# Fitting an antibody to a barstar domain

The surface our antibody covers is mostly helical and rich in acidic side chains, with exposed aromatic rings and a few lysines among them. It belongs to a barstar (barnase inhibitor) domain-containing protein from Psychrobacter.

Here is the target: MSQAIYYINQNGINQNGTTLSDSIPEQAVNIPIGKVLDKENLLTSLAKACDFPSYFVHNWDSAWDCLTDSDVTHLQLSLTKTETINTKDFNVFKSIIEDAYKDFGKPQLWVIVSSEIVSSEDKD

And here is the starting antibody Fv: VH: QVQLVQSGAEVKKPGASVKVSCKASGYIFASFPIHWVRQAPGQGLEWMGWIFARKRKANYAQKVQGRVTMTADTSTSTAYMDLRSLRSDDTAVYYCARYNFGDANFVWGQGTTVTVSS VL: DIVMTQTPLSLSVTPGQPASISCKSSQSVLDSSGDNQLYWYLQKPGQPPQLLIYEASNRASGVPDRFSGSGSGTDFTLKISRVEAEDVGIYYCMQQPETPYTFGQGTKVEIK

Every structure and binding outcome here is computed, not measured. H: and L: mark the antibody's heavy and light chains, and target residues have no prefix. Numbering runs sequentially along each chain. We compare each mutant with the parent sequence, meaning the best design so far.

## 1. L:S33→G

We begin in CDR-L1, where L:S33 hydrogen-bonds to Y7 and rests against Y7 and K94. Predicted binding by the glycine mutant far surpasses that of the parent sequence, so we keep the edit. The glycine backbone bonds to Y7, K94 and E98, perhaps because the loop can settle closer. Elsewhere, H:R54 gains a salt bridge to D69.

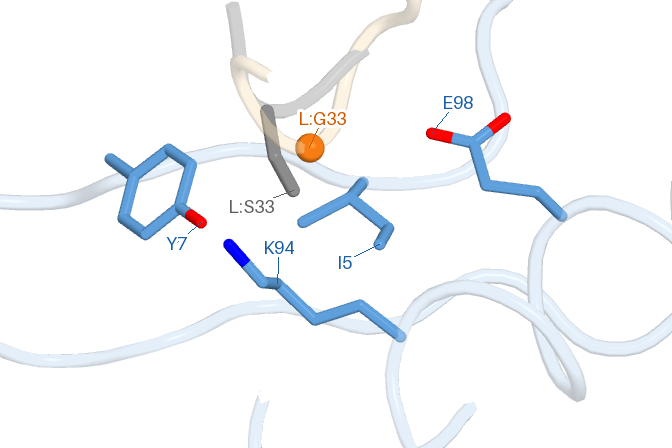
L:S33→G, old residue gray and new orange, with target residues Y7, K94 and E98 in blue. Dashes in these pictures mark polar contacts in a single prediction; the description keeps to bonds found in a majority of the models.

## 2. H:S31→N

In CDR-H1, H:S31 touches and hydrogen-bonds to D65. Checked in silico, asparagine looks like a major downgrade. No reliable pose emerges, so we can only suspect that the longer amide fits poorly where a hydroxyl sat.

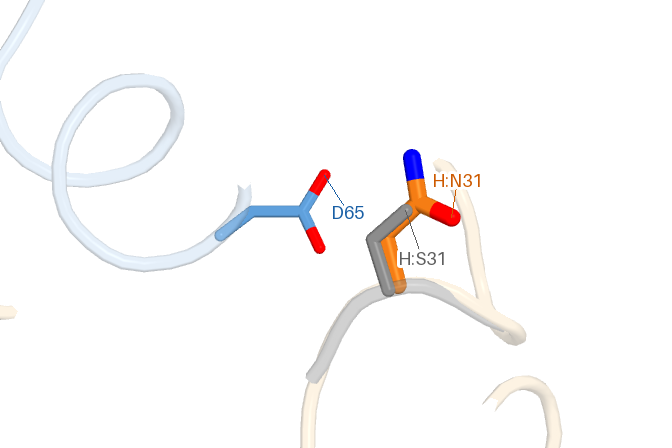
H:S31→N beside D65.

## 3. H:F32→H and L:Y54→Q

H:F32 in CDR-H1 lies against D61 and W64, while the framework residue L:Y54 grazes K88. The predicted call: this pair sharply reduces binding. The complex cannot be modelled with confidence. Histidine may cover W64 less well, but either edit could be responsible.

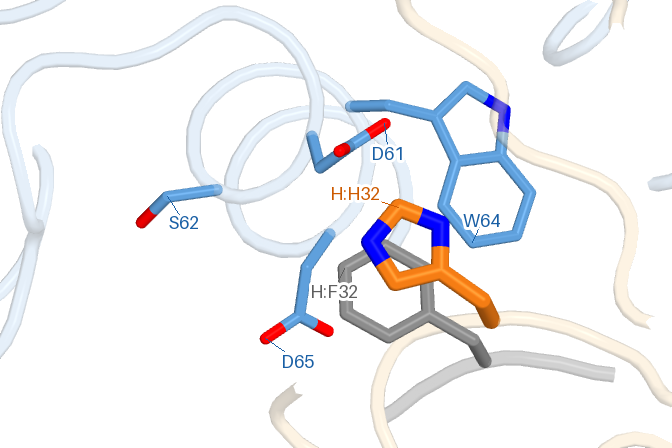
H:F32→H overlaid on the parent pose, near D61 and W64.

## 4. L:D35→L

Back in CDR-L1, L:D35 forms a salt bridge with K94. Leucine gives a predicted affinity gain and joins the parent sequence. It packs against N91, while L:E55 gains a hydrogen bond to S95 and H:R98 loses its bridge to D61. Shedding a negative charge may suit this acidic target.

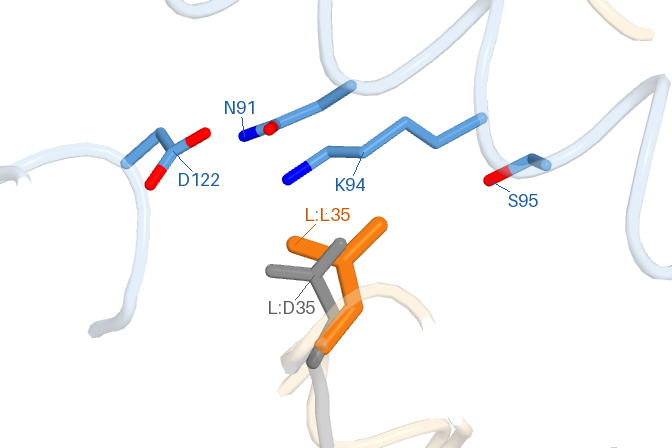
L:D35→L among N91, K94 and S95.

## 5. H:N100→Y

H:N100 in CDR-H3 only brushes D61. Modelled binding by the tyrosine mutant resembles that of the parent sequence, which we retain. The ring leans on D61, as H:R98 and the H:G102 backbone also engage that aspartate. Extra contacts, we see, need not bring an advantage.

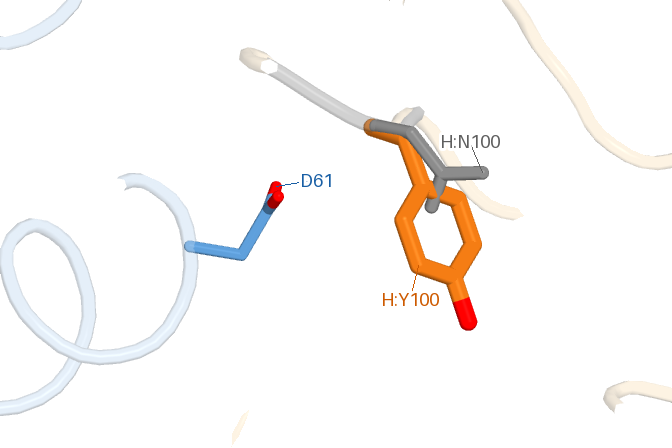
H:N100→Y beside D61.

## 6. H:R54→Q and H:F101→S

H:R54 in CDR-H2 bridges to D65 and D69. H:F101 in CDR-H3 nestles against W64, I96 and D99, its backbone bonding to D61. In silico, the pair looks like a severe downgrade, with no trustworthy pose. Lost charge pairing and lost aromatic packing are both plausible causes, and we cannot separate them.

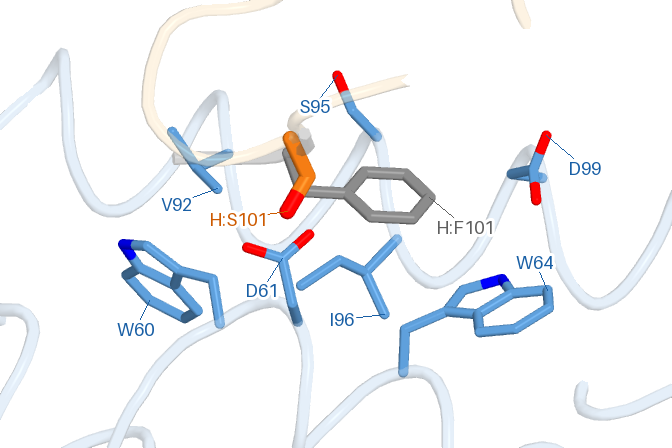
H:F101→S overlaid on the parent pose, near W64, I96 and D99.

## 7. H:N100→M

Now methionine replaces H:N100, with its glancing contact to D61. The prediction: essentially no effect on binding, so asparagine stays. Methionine scarcely reaches D61 either, though the H:R98 bridge returns. This side chain seems to carry little of the interface.

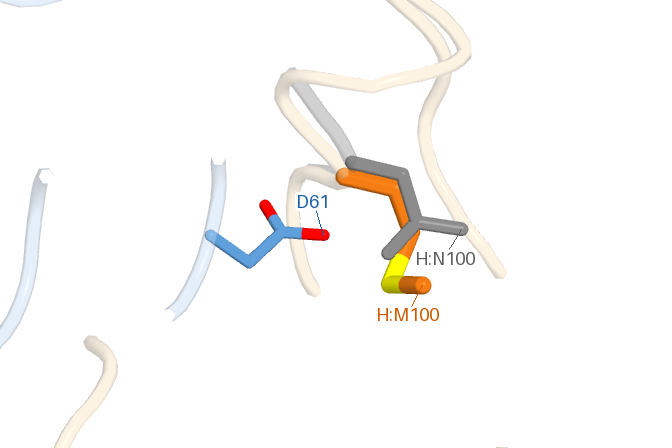
H:N100→M beside D61.

## 8. H:K55→I

H:K55 in CDR-H2 lies along T68 and F104, bonds to the T68 backbone and pairs with D69. Isoleucine brings a large predicted affinity loss and leaves the pose uncertain. Presumably a short, branched hydrocarbon cannot replace lysine's reach and charged tip.

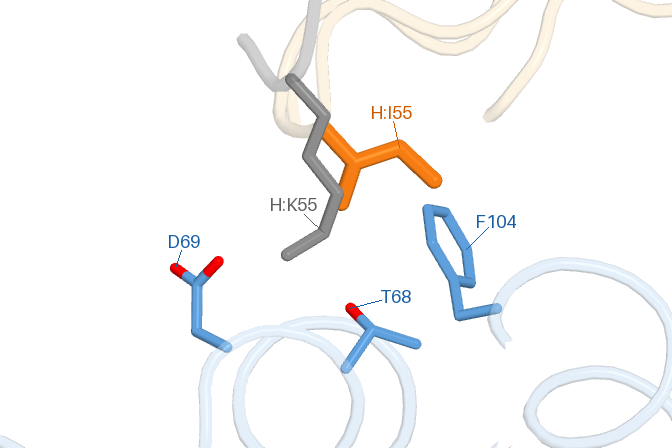
H:K55→I overlaid on the parent pose, near T68, D69 and F104.

## 9. H:R54→K and L:Q96→K

H:R54 pairs with D65 and D69, while in CDR-L3 the L:Q96 backbone bonds to K102. Computed binding by this mutant surpasses that of the parent sequence, and both edits go forward.

H:K54 keeps both bridges and adds hydrogen bonds to T68 and the D65 backbone. L:K96 bridges to D99. Elsewhere, H:R98 regains D61 while H:K55 loses its bridge to D69. Both lysines appear to suit their acidic neighbours, but neither can take sole credit.

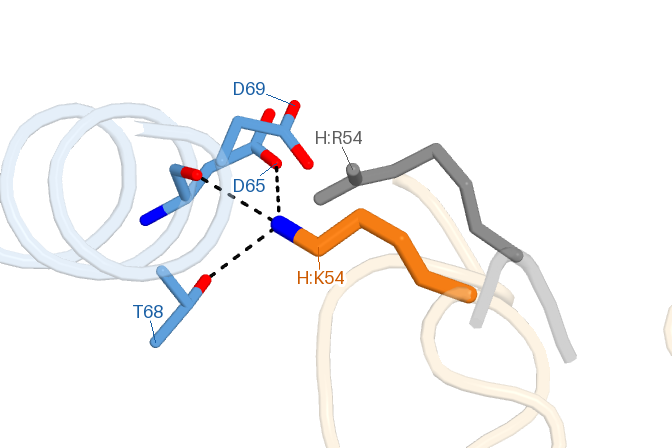
H:R54→K with D65, T68 and D69.

## 10. L:G33→W

L:G33 now bonds through its backbone to Y7 and K94. Checked computationally, tryptophan looks like a steep downgrade. It packs against I5, Y7, N91 and K94, but those backbone bonds vanish, and L:S32 loses contacts with A4 and I5. The bulk probably displaces the loop.

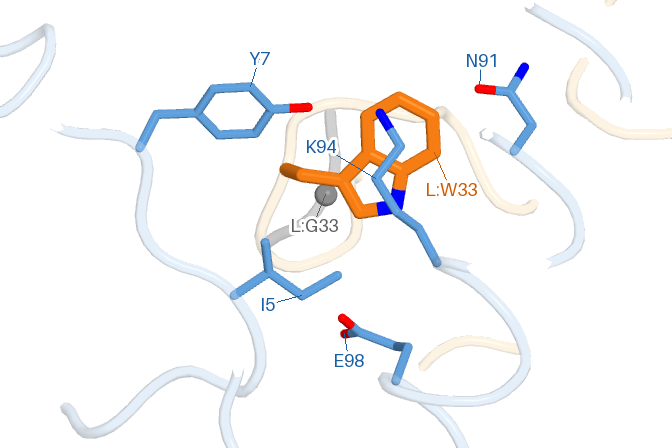
L:G33→W among I5, Y7, N91 and K94.

## 11. L:S32→R

Next door, L:S32 touches Q3 and I5 and hydrogen-bonds to E98 and the backbones of A4 and I5. The predicted call for arginine: greatly reduced binding. Only the Q3 contact and a backbone bond to E98 survive, suggesting that the small hydroxyl holds this network together.

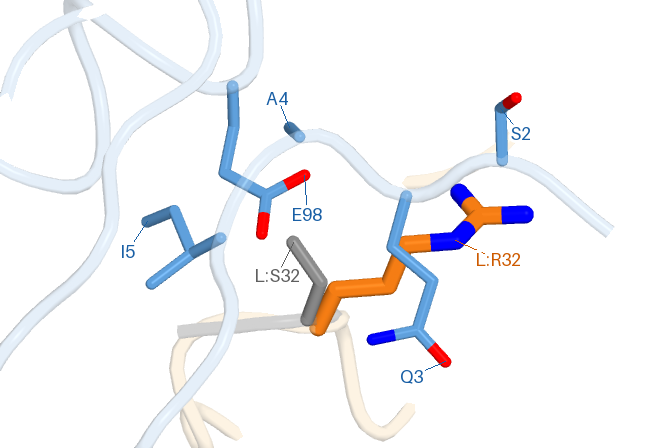
L:S32→R with Q3, A4, I5 and E98.

## 12. H:K57→R

H:K57 in CDR-H2 bonds to the D103 backbone and touches F104. Arginine gives roughly equal predicted affinity and is not adopted. It keeps the F104 contact without the hydrogen bond, so that bond may contribute little.

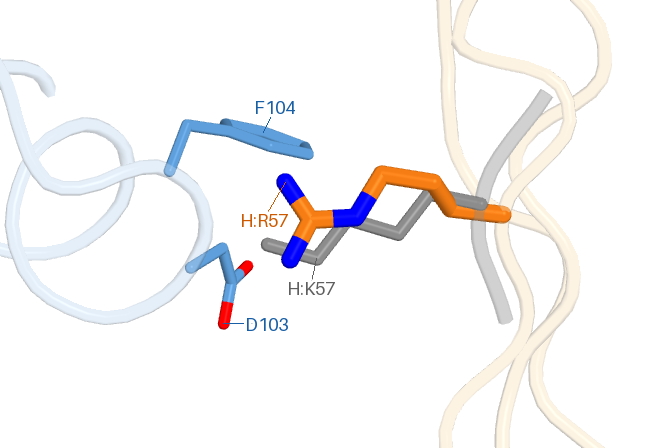
H:K57→R beside D103 and F104.

## 13. H:F101→Y

H:F101 now sits against W64, S95, I96 and D99. Expected binding with tyrosine resembles that of the parent sequence, so phenylalanine remains. Tyrosine preserves most of the packing and adds hydrogen bonds to D99 and, through its backbone, D61. The shared ring is probably what matters.

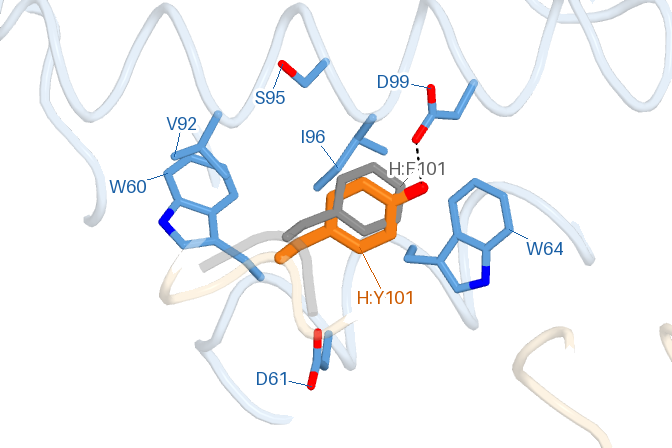
H:F101→Y among D61, W64, I96 and D99.

## 14. L:T99→D

L:T99 in CDR-L3 has no lasting contact with the target. In silico, aspartate looks like a wash, and we leave it behind. It bridges to K102 but also approaches D103, so attraction and repulsion may cancel.

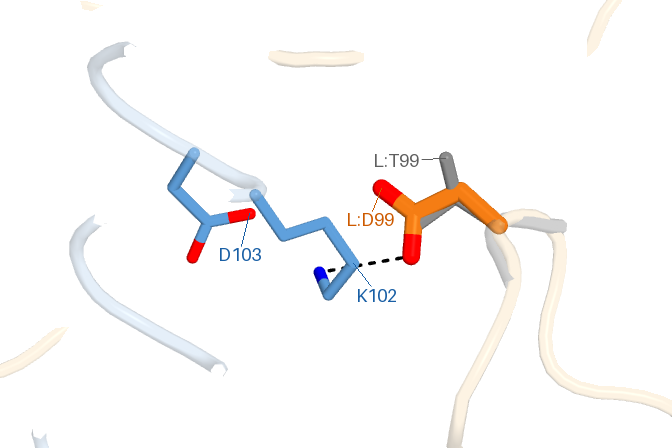
L:T99→D near K102 and D103.

## 15. L:E55→D and L:K96→Y

L:E55 in CDR-L2 skims N91 and S95, and L:K96 pairs with D99. The prediction for this pair: reduced binding. L:D55 makes no consistent contact, while L:Y96 touches and hydrogen-bonds to D99, its backbone bonding to K102. Losing the salt bridge may be the cost, though the shorter acid could contribute too.

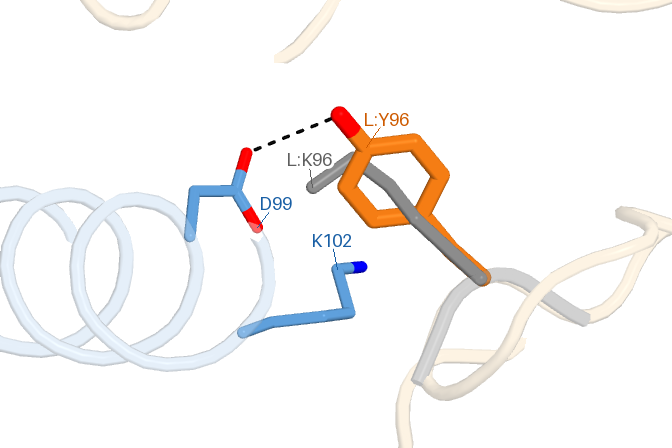
L:K96→Y with D99 and K102.

## 16. L:G33→Y

We return to L:G33 and its backbone bonds to Y7 and K94. Tyrosine yields a predicted affinity loss. It contacts I5, K94, S95 and E98 and bonds to the S95 backbone, but glycine's bonds disappear, as does the bond from L:S32 to A4. As with tryptophan, added packing seems a poor trade for a close backbone fit.

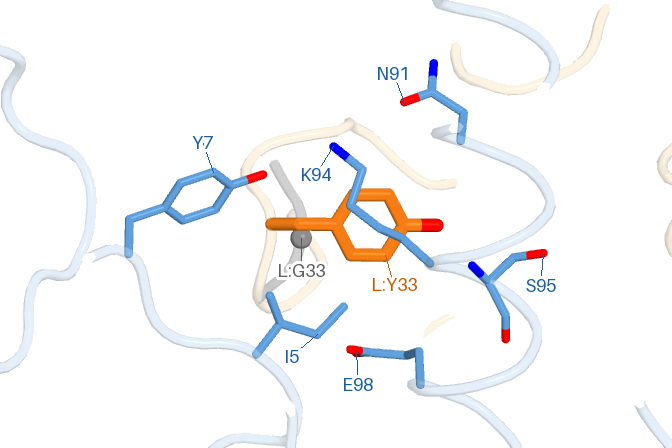
L:G33→Y among I5, K94, S95 and E98.

## 17. H:P33→L

H:P33 in CDR-H1 rests on W64. Predicted binding by the leucine mutant is about that of the parent sequence, so proline stays. Leucine also touches W64. H:S31 and H:F32 lose their contacts with that tryptophan, perhaps offset as H:K55 regains D69 and H:F101 reaches D61.

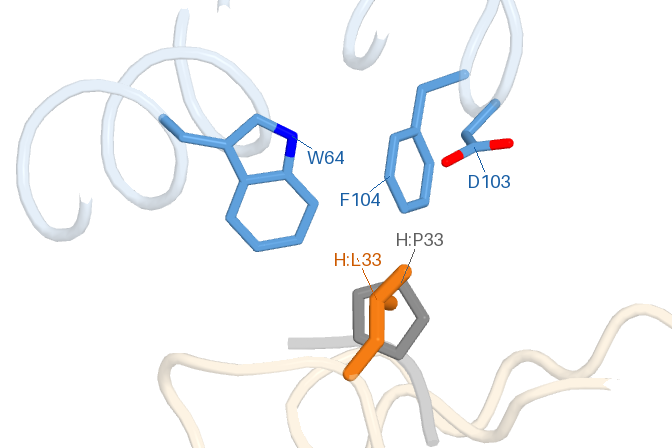
H:P33→L near W64, D103 and F104.

## What this target wants

The best design is mutant 9, carrying L:S33→G, L:D35→L, H:R54→K and L:Q96→K. It is predicted to bind far better than the start, in a confidently modelled pose.

Its sequence is: VH: QVQLVQSGAEVKKPGASVKVSCKASGYIFASFPIHWVRQAPGQGLEWMGWIFAKKRKANYAQKVQGRVTMTADTSTSTAYMDLRSLRSDDTAVYYCARYNFGDANFVWGQGTTVTVSS VL: DIVMTQTPLSLSVTPGQPASISCKSSQSVLDSGGLNQLYWYLQKPGQPPQLLIYEASNRASGVPDRFSGSGSGTDFTLKISRVEAEDVGIYYCMQKPETPYTFGQGTKVEIK

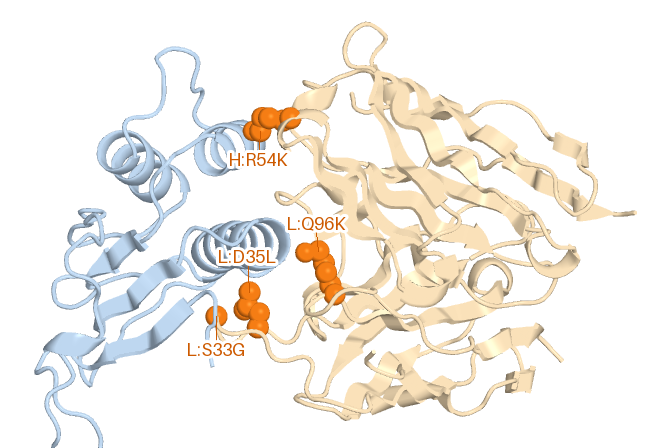
The final complex, target pale blue and binder pale orange, with side chains that differ from the start as orange spheres.

The predictions favor aromatic rings around W64 and F104. H:F32, H:W50, H:F52 and H:F101 supply them, with tyrosine serving about equally at H:101, although H:W50 and H:F52 are never varied. Around those rings, they favor positive charge: lysine at H:54 facing D65 and D69, at H:55 along T68, and at L:96 facing D99. The evidence for H:54 and L:96 comes only from paired edits.

Where the loops approach closely, the predictions prefer small residues: serine at H:31 and L:32, and glycine at L:33. Nearby, leucine outranks aspartate at L:35. The substitutions tried at H:33, H:57, H:100 and L:99 make little difference.

To preserve predicted binding, then, avoid enlarging those small residues, stripping rings from around W64, or neutralizing the positive charges at H:54, H:55 and L:96.